The target is a bacterial glutamyl-tRNA amidotransferase, or possibly a single domain of it. Its binding site is an almost entirely helical surface on which small and branched nonpolar residues lie among charged ones.

Target sequence: MLIDDIKKRIIVAMKAKNTQERDILKVVLGDLQIQETRKGEALTDAESQQIIRKVIKGNNELLAAANDPAVAEKVGQENAILDSLLPQSLTPEQIVEALAPVADAVLAAGNDGQATGVAMKHLKSNGAEVQGQDVSAAVRQMRAG

Starting binder, a 63-residue miniprotein: SIEAGIARLIASARNFDEGEKAFNLAKAARYRGGLISAEVFVRLQEKFYIKARRVYREYRAAQ

The predicted pose of the binder on its target:
């Protein structure tokens, strides 16, 4: 369970006196615990990951509004810690490579939307970790001619 | 202070929705204004979490 891994990582950060990592992990833990209380049962890892992405989104909104370089650096360090909790998504270039077995079907689709659907079905069936925007970019790259 | 004001709103909440509205002020203070640290946010978050658990337990016990 991701929540248990976060609790263990908080203990490690406390022992290492890494106060920034400790604090941002506690922010995440608190958000997970509140949502767990609202749900009435344990969160799945997918639900936990979605909450972590929401924290990153909040930090990105703060970063976009920040005029102070010290704030921008702190937020960037928080996001690096948060990203380390998430599965790594394939880049568009890696997605193009992963789509090789279905390249003919992707190219044969009537439009980019249909091609993206074909690509997404293949990637999900293989257990690939992808973001929809990266899949769309990869498909457009493949079909560009 | 911002912390004291939000903590009072969390403490005075009569139900989960009022508590959540109060805690959303902490989220806004942190993510829209940068006005409170992660450490302050965690303190407010813990206050809301404790109250949220009590509210749910009391509600279920009344069923």
């Amino acid at each position: 369970m991701l929540i248990d891994d976060i609790k263990k990582r908080i203990i490690v950060a406390m022992k290492a006196k890494n106060t920034q990592e400790r604090d941002i992990l506690k922010v995440v833990l608190g958000d997970l615990q509140i949502q767990e209380t609202r749900k009435g049962e344990a969160l799945t890892d997918a639900e936990s990951q979605q909450i972590i992405r929401k924290v990153i989104k909040g930090n990105n909104e703060l970063l976009a509004a920040a005029n102070d370089p010290a704030v921008a650096e702190k937020v960037g360090q928080e996001n690096a810690i948060l990203d380390s909790l998430l599965p790594q998504s394939l880049t568009p270039e890696q997605i193009v490579e992963a789509l090789a077995p279905v390249a003919d079907a992707v190219l044969a689709a009537g439009n980019d939307g249909q091609a993206t659907g074909v690509a997404m079905k293949h990637l999900k069936s293989n257990g690939a970790e992808v973001q929809g925007q990266d899949v769309s970019a990869a498909v457009r790259q493949m079909r560009a001619g | 202070s911002i912390e004291a004001g939000i903590a009072r709103l969390i403490a005075s909440a009569r139900n989960f929705d009022e508590g959540e509205k109060a805690f959303n002020l902490a989220k806004a203070a942190r993510y829209r204004g940068g006005l409170i640290s992660a450490e302050v946010f965690v303190r407010l978050q813990e206050k809301f979490y404790i109250k949220a658990r009590r509210v749910y337990r009391e509600y279920r016990a009344a069923q």

All structures and outcomes described here are computed predictions rather than measurements.

The binder meets the target with its second and third helices. Along helix 3, A38, F41 and V42 cover the patch formed by target D23, K26 and V27. Binder Q45 lies over target G30 and hydrogen bonds to D31 and the backbone of V27. Farther along, binder F48 and Y49 rest on target I34, and binder Y56 reaches target T37 and R38. From helix 2, F16 and E20 also engage target R38, while binder Y31 lies against target G58 and N59.

Each mutant is made from, and compared with, the template, meaning the best design so far. The starting binder is the first template.

The change of V to L at position 42 is predicted to be strongly damaging. Leucine keeps valine's contacts with target K26 and V27 and extends to D23, but binder Q45 loses its hydrogen bond to target D31, and binder Y56 leaves target R38. The longer side chain may shift helix 3 in this template, a cost that a new salt bridge from binder D17 to target R38 does not appear to repay.

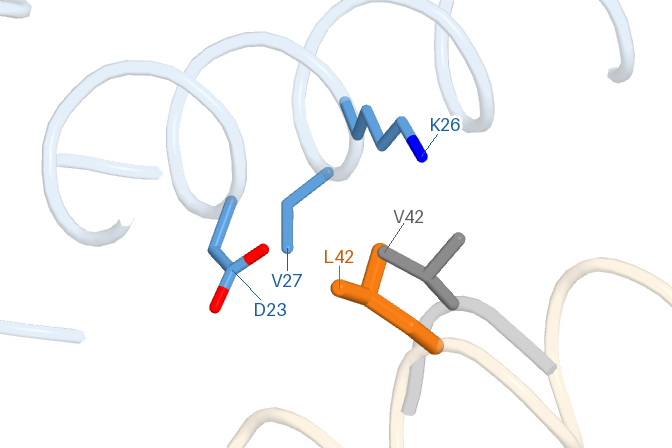
V to L at binder position 42, with the old side chain in gray, the new one in orange, and target D23, K26 and V27 in blue. Here and below, any dashes link polar atoms that lie close in one sampled model; some don't hold up in repeat predictions, and the text doesn't count them.

Combining G to A at position 19 with Y to E at position 56 is predicted to be damaging. Position 19, in helix 2, makes no consistent contact with the target before or after. Glutamate at 56 still touches target T37 but gives up tyrosine's packing on R38, and binder E39 now sits near the like charge of target D23. Loss of the ring is a plausible cause, although the two changes cannot be separated.

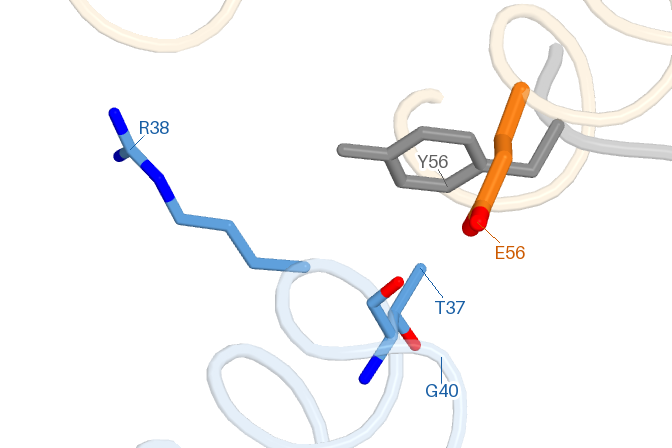
Y to E at binder position 56, beside target T37, R38 and G40.

A mutant with E to Y at position 20 is also predicted to be damaging. The tyrosine, on helix 2, packs against target I34 and R38 and hydrogen bonds to Q35 and R38. In exchange, glutamate's salt bridge to target R38 disappears, as does the bond between binder Q45 and target D31. New contacts, it seems, need not make up for well-placed polar ones.

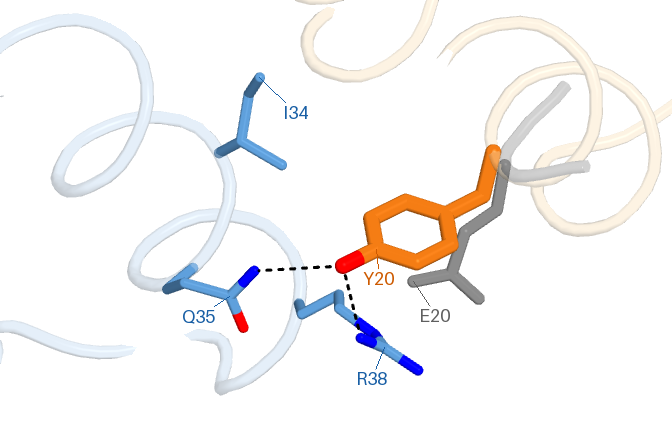
E to Y at binder position 20, with target I34, Q35 and R38.

For Q to V at position 45, the predicted effect is severely damaging. The binder can no longer be placed on the target with confidence. Valine has neither the reach nor the amide with which glutamine bonds to target D31 and the V27 backbone, which suggests that these bonds help to locate helix 3.

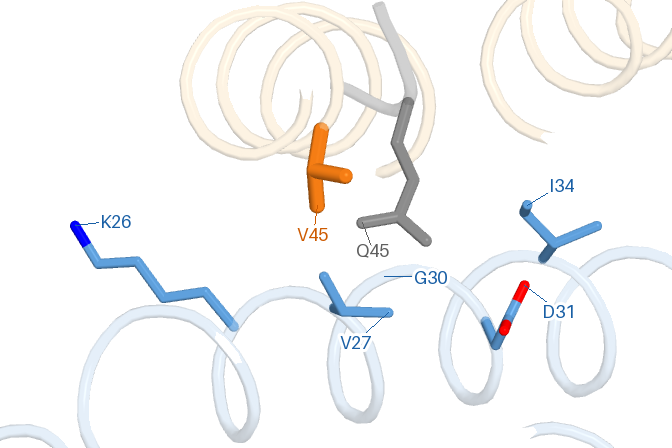
Q to V at binder position 45, facing target V27, G30 and D31.

Together, F to A at position 23 and A to R at position 38 are predicted to be highly damaging, and no reliable complex emerges. The first change removes a ring from target I34, while the second puts a long, charged side chain where a methyl group met target D23. Lost packing, crowding or both could be responsible.

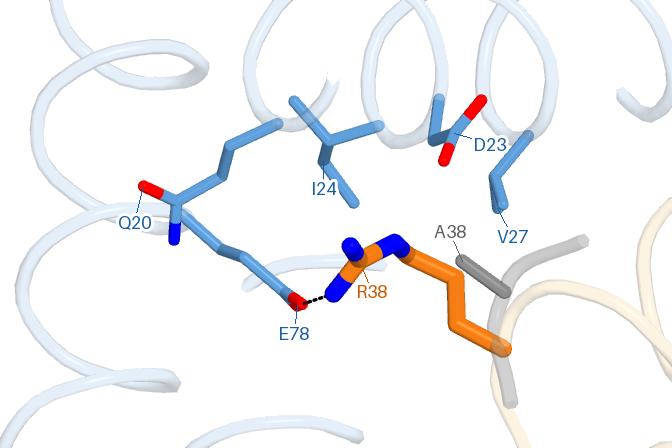
A to R at binder position 38, near target D23, I24, V27 and E78.

Changing F to L at position 41 is predicted to be damaging. Leucine still contacts target V27, but may cover it less well than the flat ring does. Elsewhere, binder D17 gains a salt bridge to target R38, while binder E39 comes close to the similarly charged target D23.

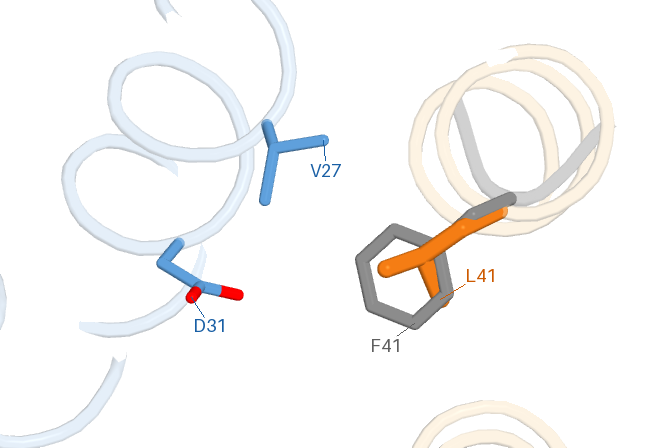
F to L at binder position 41, with target V27 and D31.

The mutant carrying V to E at position 42 and Y to Q at position 49 is predicted to be very damaging. Its binding mode is uncertain, so only the old contacts offer guidance: valine lies on target K26 and V27, and tyrosine on target Q33 and I34. Making both side chains more polar probably leaves nonpolar target surface poorly matched, though the share of each is unknown.

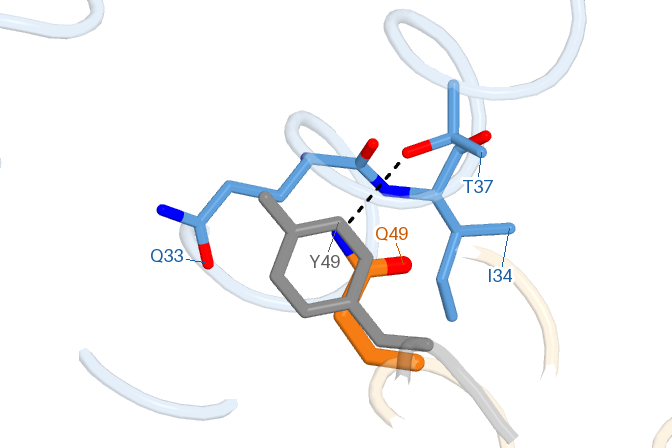
Y to Q at binder position 49, alongside target Q33, I34 and T37.

Q to N at position 45 is predicted to be strongly damaging, again leaving no dependable model of the complex. Asparagine retains the amide but is one methylene shorter. Taken with the valine result, this implies that the side chain must be long enough to cross target G30 and deliver its amide to D31 and the V27 backbone.

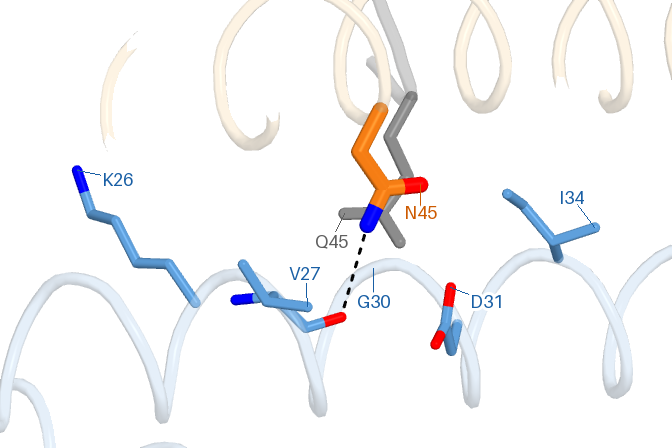
Q to N at binder position 45, opposite target V27, G30 and D31.

With F to W at position 41, the prediction is a severely damaging effect. The binder loses its well-defined placement. Phenylalanine sits on target V27, and the larger indole may simply not fit the space between the helices.

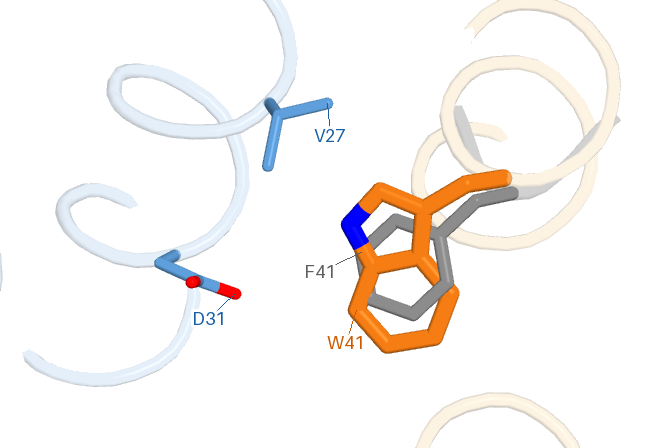
F to W at binder position 41, next to target V27 and D31.

The change of R to Q at position 53 is predicted to be advantageous, and this mutant becomes the template. Both side chains, on helix 3, only graze target T37. The change removes a positive charge at the rim of the interface, but the contacts do not explain the gain.

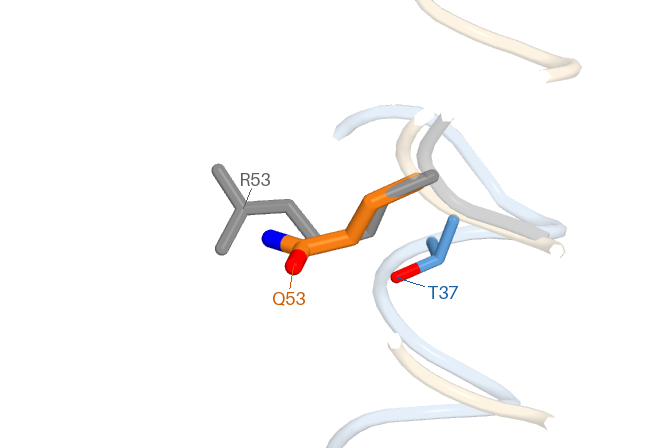
R to Q at binder position 53, near target T37.

On the template containing Q53, V to L at position 42 is predicted to be strongly damaging once more. Leucine again adds target D23 to the contacts with K26 and V27, and binder F16 gains a contact with target I34. Nothing is visibly lost, so the contacts leave this result unexplained, and the losses seen earlier with leucine are unlikely to be the whole story.

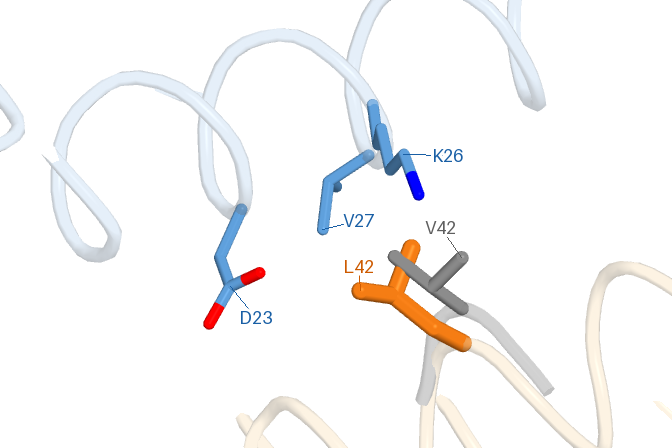
V to L at binder position 42, with target D23, K26 and V27.

Pairing F to D at position 16 with F to R at position 41 is predicted to be highly damaging. No trustworthy arrangement of the two proteins remains. Rings that lay on target R38 and V27, respectively, have both become charged groups. Aspartate could in principle pair with target R38, but the combined loss of nonpolar packing probably outweighs any such attraction.

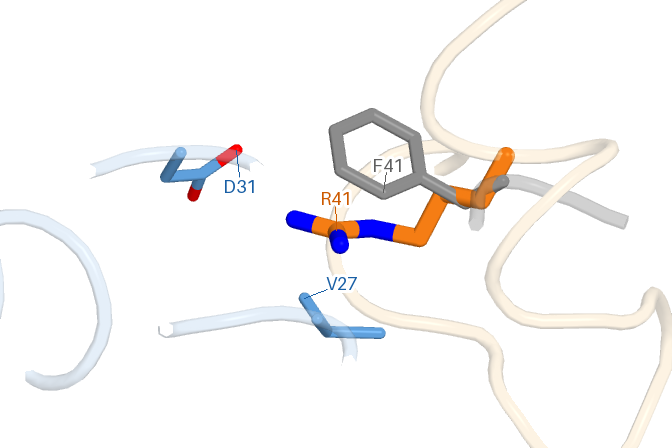
F to R at binder position 41, facing target V27 and D31.

A to I at position 38 is predicted to be advantageous, and it joins Q53 in the template. Alanine only brushes target D23 and V27 in the preceding template, whereas isoleucine packs against D23, I24 and V27. The larger nonpolar side chain appears to fill unused space. Meanwhile, binder V42 loses contact with target V27, and binder F16 gains contact with target I34.

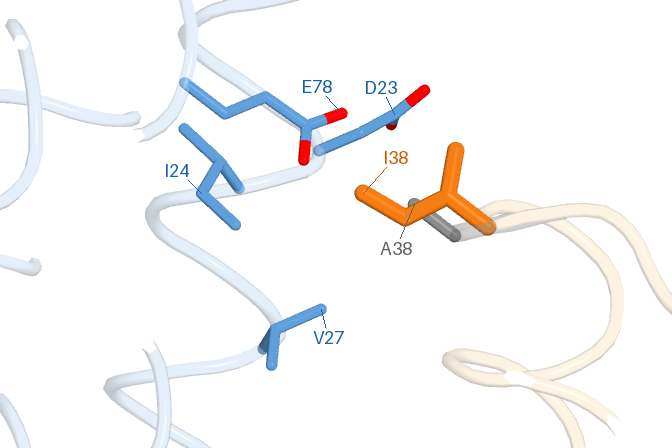
A to I at binder position 38, among target D23, I24, V27 and E78.

For Y to D at position 49, the predicted effect is damaging. Aspartate still touches target Q33 and I34, but a small carboxylate is presumably a poorer partner for isoleucine than an aromatic ring. One helical turn away, binder Q45 also loses its hydrogen bond to target D31.

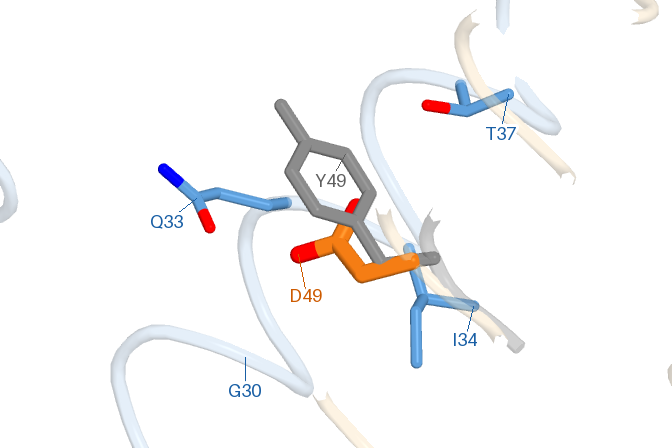
Y to D at binder position 49, with target G30, Q33, I34 and T37.

The combination of N to D at position 24 and F to Y at position 41 is predicted to be damaging. Neither residue at 24 holds a contact with the target, and tyrosine at 41 stays on target V27. Binder Y56 trades target R38 for G40, while binder D17 pairs with target R38. The added hydroxyl may be awkward to bury, but an effect of the new charge on helix 2 cannot be excluded.

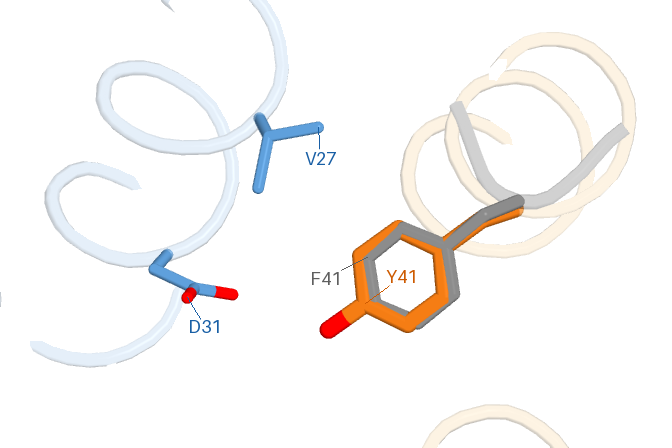
F to Y at binder position 41, beside target V27 and D31.

Made together, V to L at position 42 and Y to M at position 56 are predicted to be advantageous, and both are kept. Valine in this template touches only target K26, whereas leucine spans D23, K26 and V27. Methionine preserves tyrosine's contacts with target T37 and R38, and binder R60 now hydrogen bonds to the backbone of both. Binder D17 gains a salt bridge to target R38, although binder Q45 gives up packing on target V27.

The slimmer, flexible methionine may let the end of helix 3 settle closer. Leucine alone was strongly damaging in both earlier predictions, so its effect may depend on binder I38 or M56, or methionine may outweigh a continuing cost. No mutant distinguishes these possibilities.

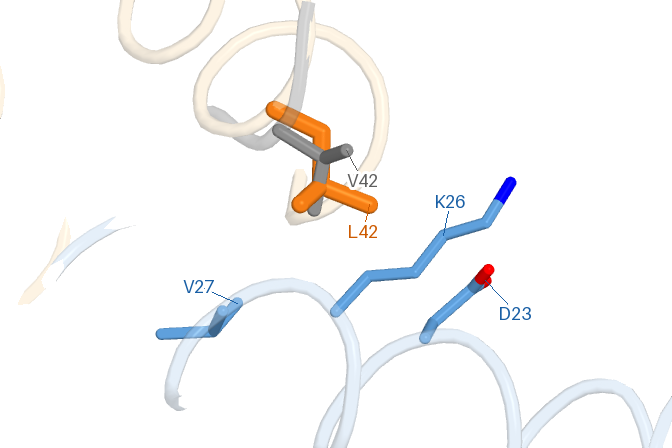
V to L at binder position 42, shown against target D23, K26 and V27.

This mutant is the best design overall and is predicted to bind far better than the start, with a confidently modelled interface. It carries A to I at position 38, V to L at position 42, R to Q at position 53 and Y to M at position 56.

Final sequence: SIEAGIARLIASARNFDEGEKAFNLAKAARYRGGLISIEVFLRLQEKFYIKAQRVMREYRAAQ

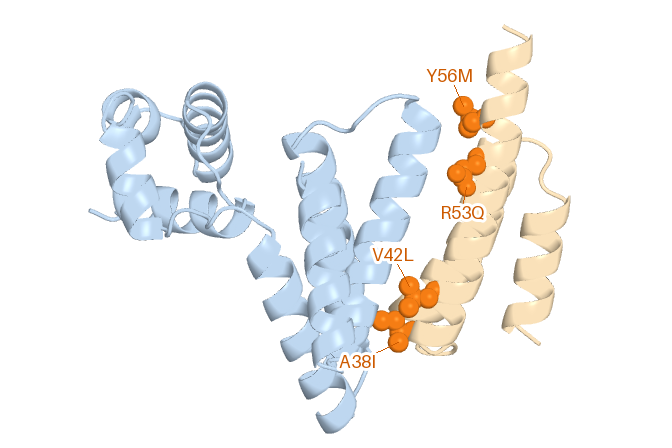
The whole final complex, with the target in pale blue, the binder in pale orange, and side chains that differ from the start as orange spheres.

The predictions favor a binder that lays a largely nonpolar helical face across target V27, G30 and I34, with glutamine at binder position 45 as its polar center. Around target V27, they favor phenylalanine at binder position 41 and a larger nonpolar residue, isoleucine, at 38. Position 42 suits a branched nonpolar side chain, with leucine favored only in the company of I38 and M56. Aromatic binder residues at 16, 48 and 49 cover target I34, methionine at 56 lies on target T37 and R38, and glutamine is preferred to arginine at binder position 53. In the best model, binder D17 and E20 balance the charge of target R38 while binder R60 holds its backbone.

The changes to avoid, by these predictions, are shortening binder Q45, replacing the F41 ring with a smaller or bulkier group, and giving up the E20 salt bridge. Putting charged side chains in place of those that pack on the target is also disfavored, although much of that evidence comes from paired changes.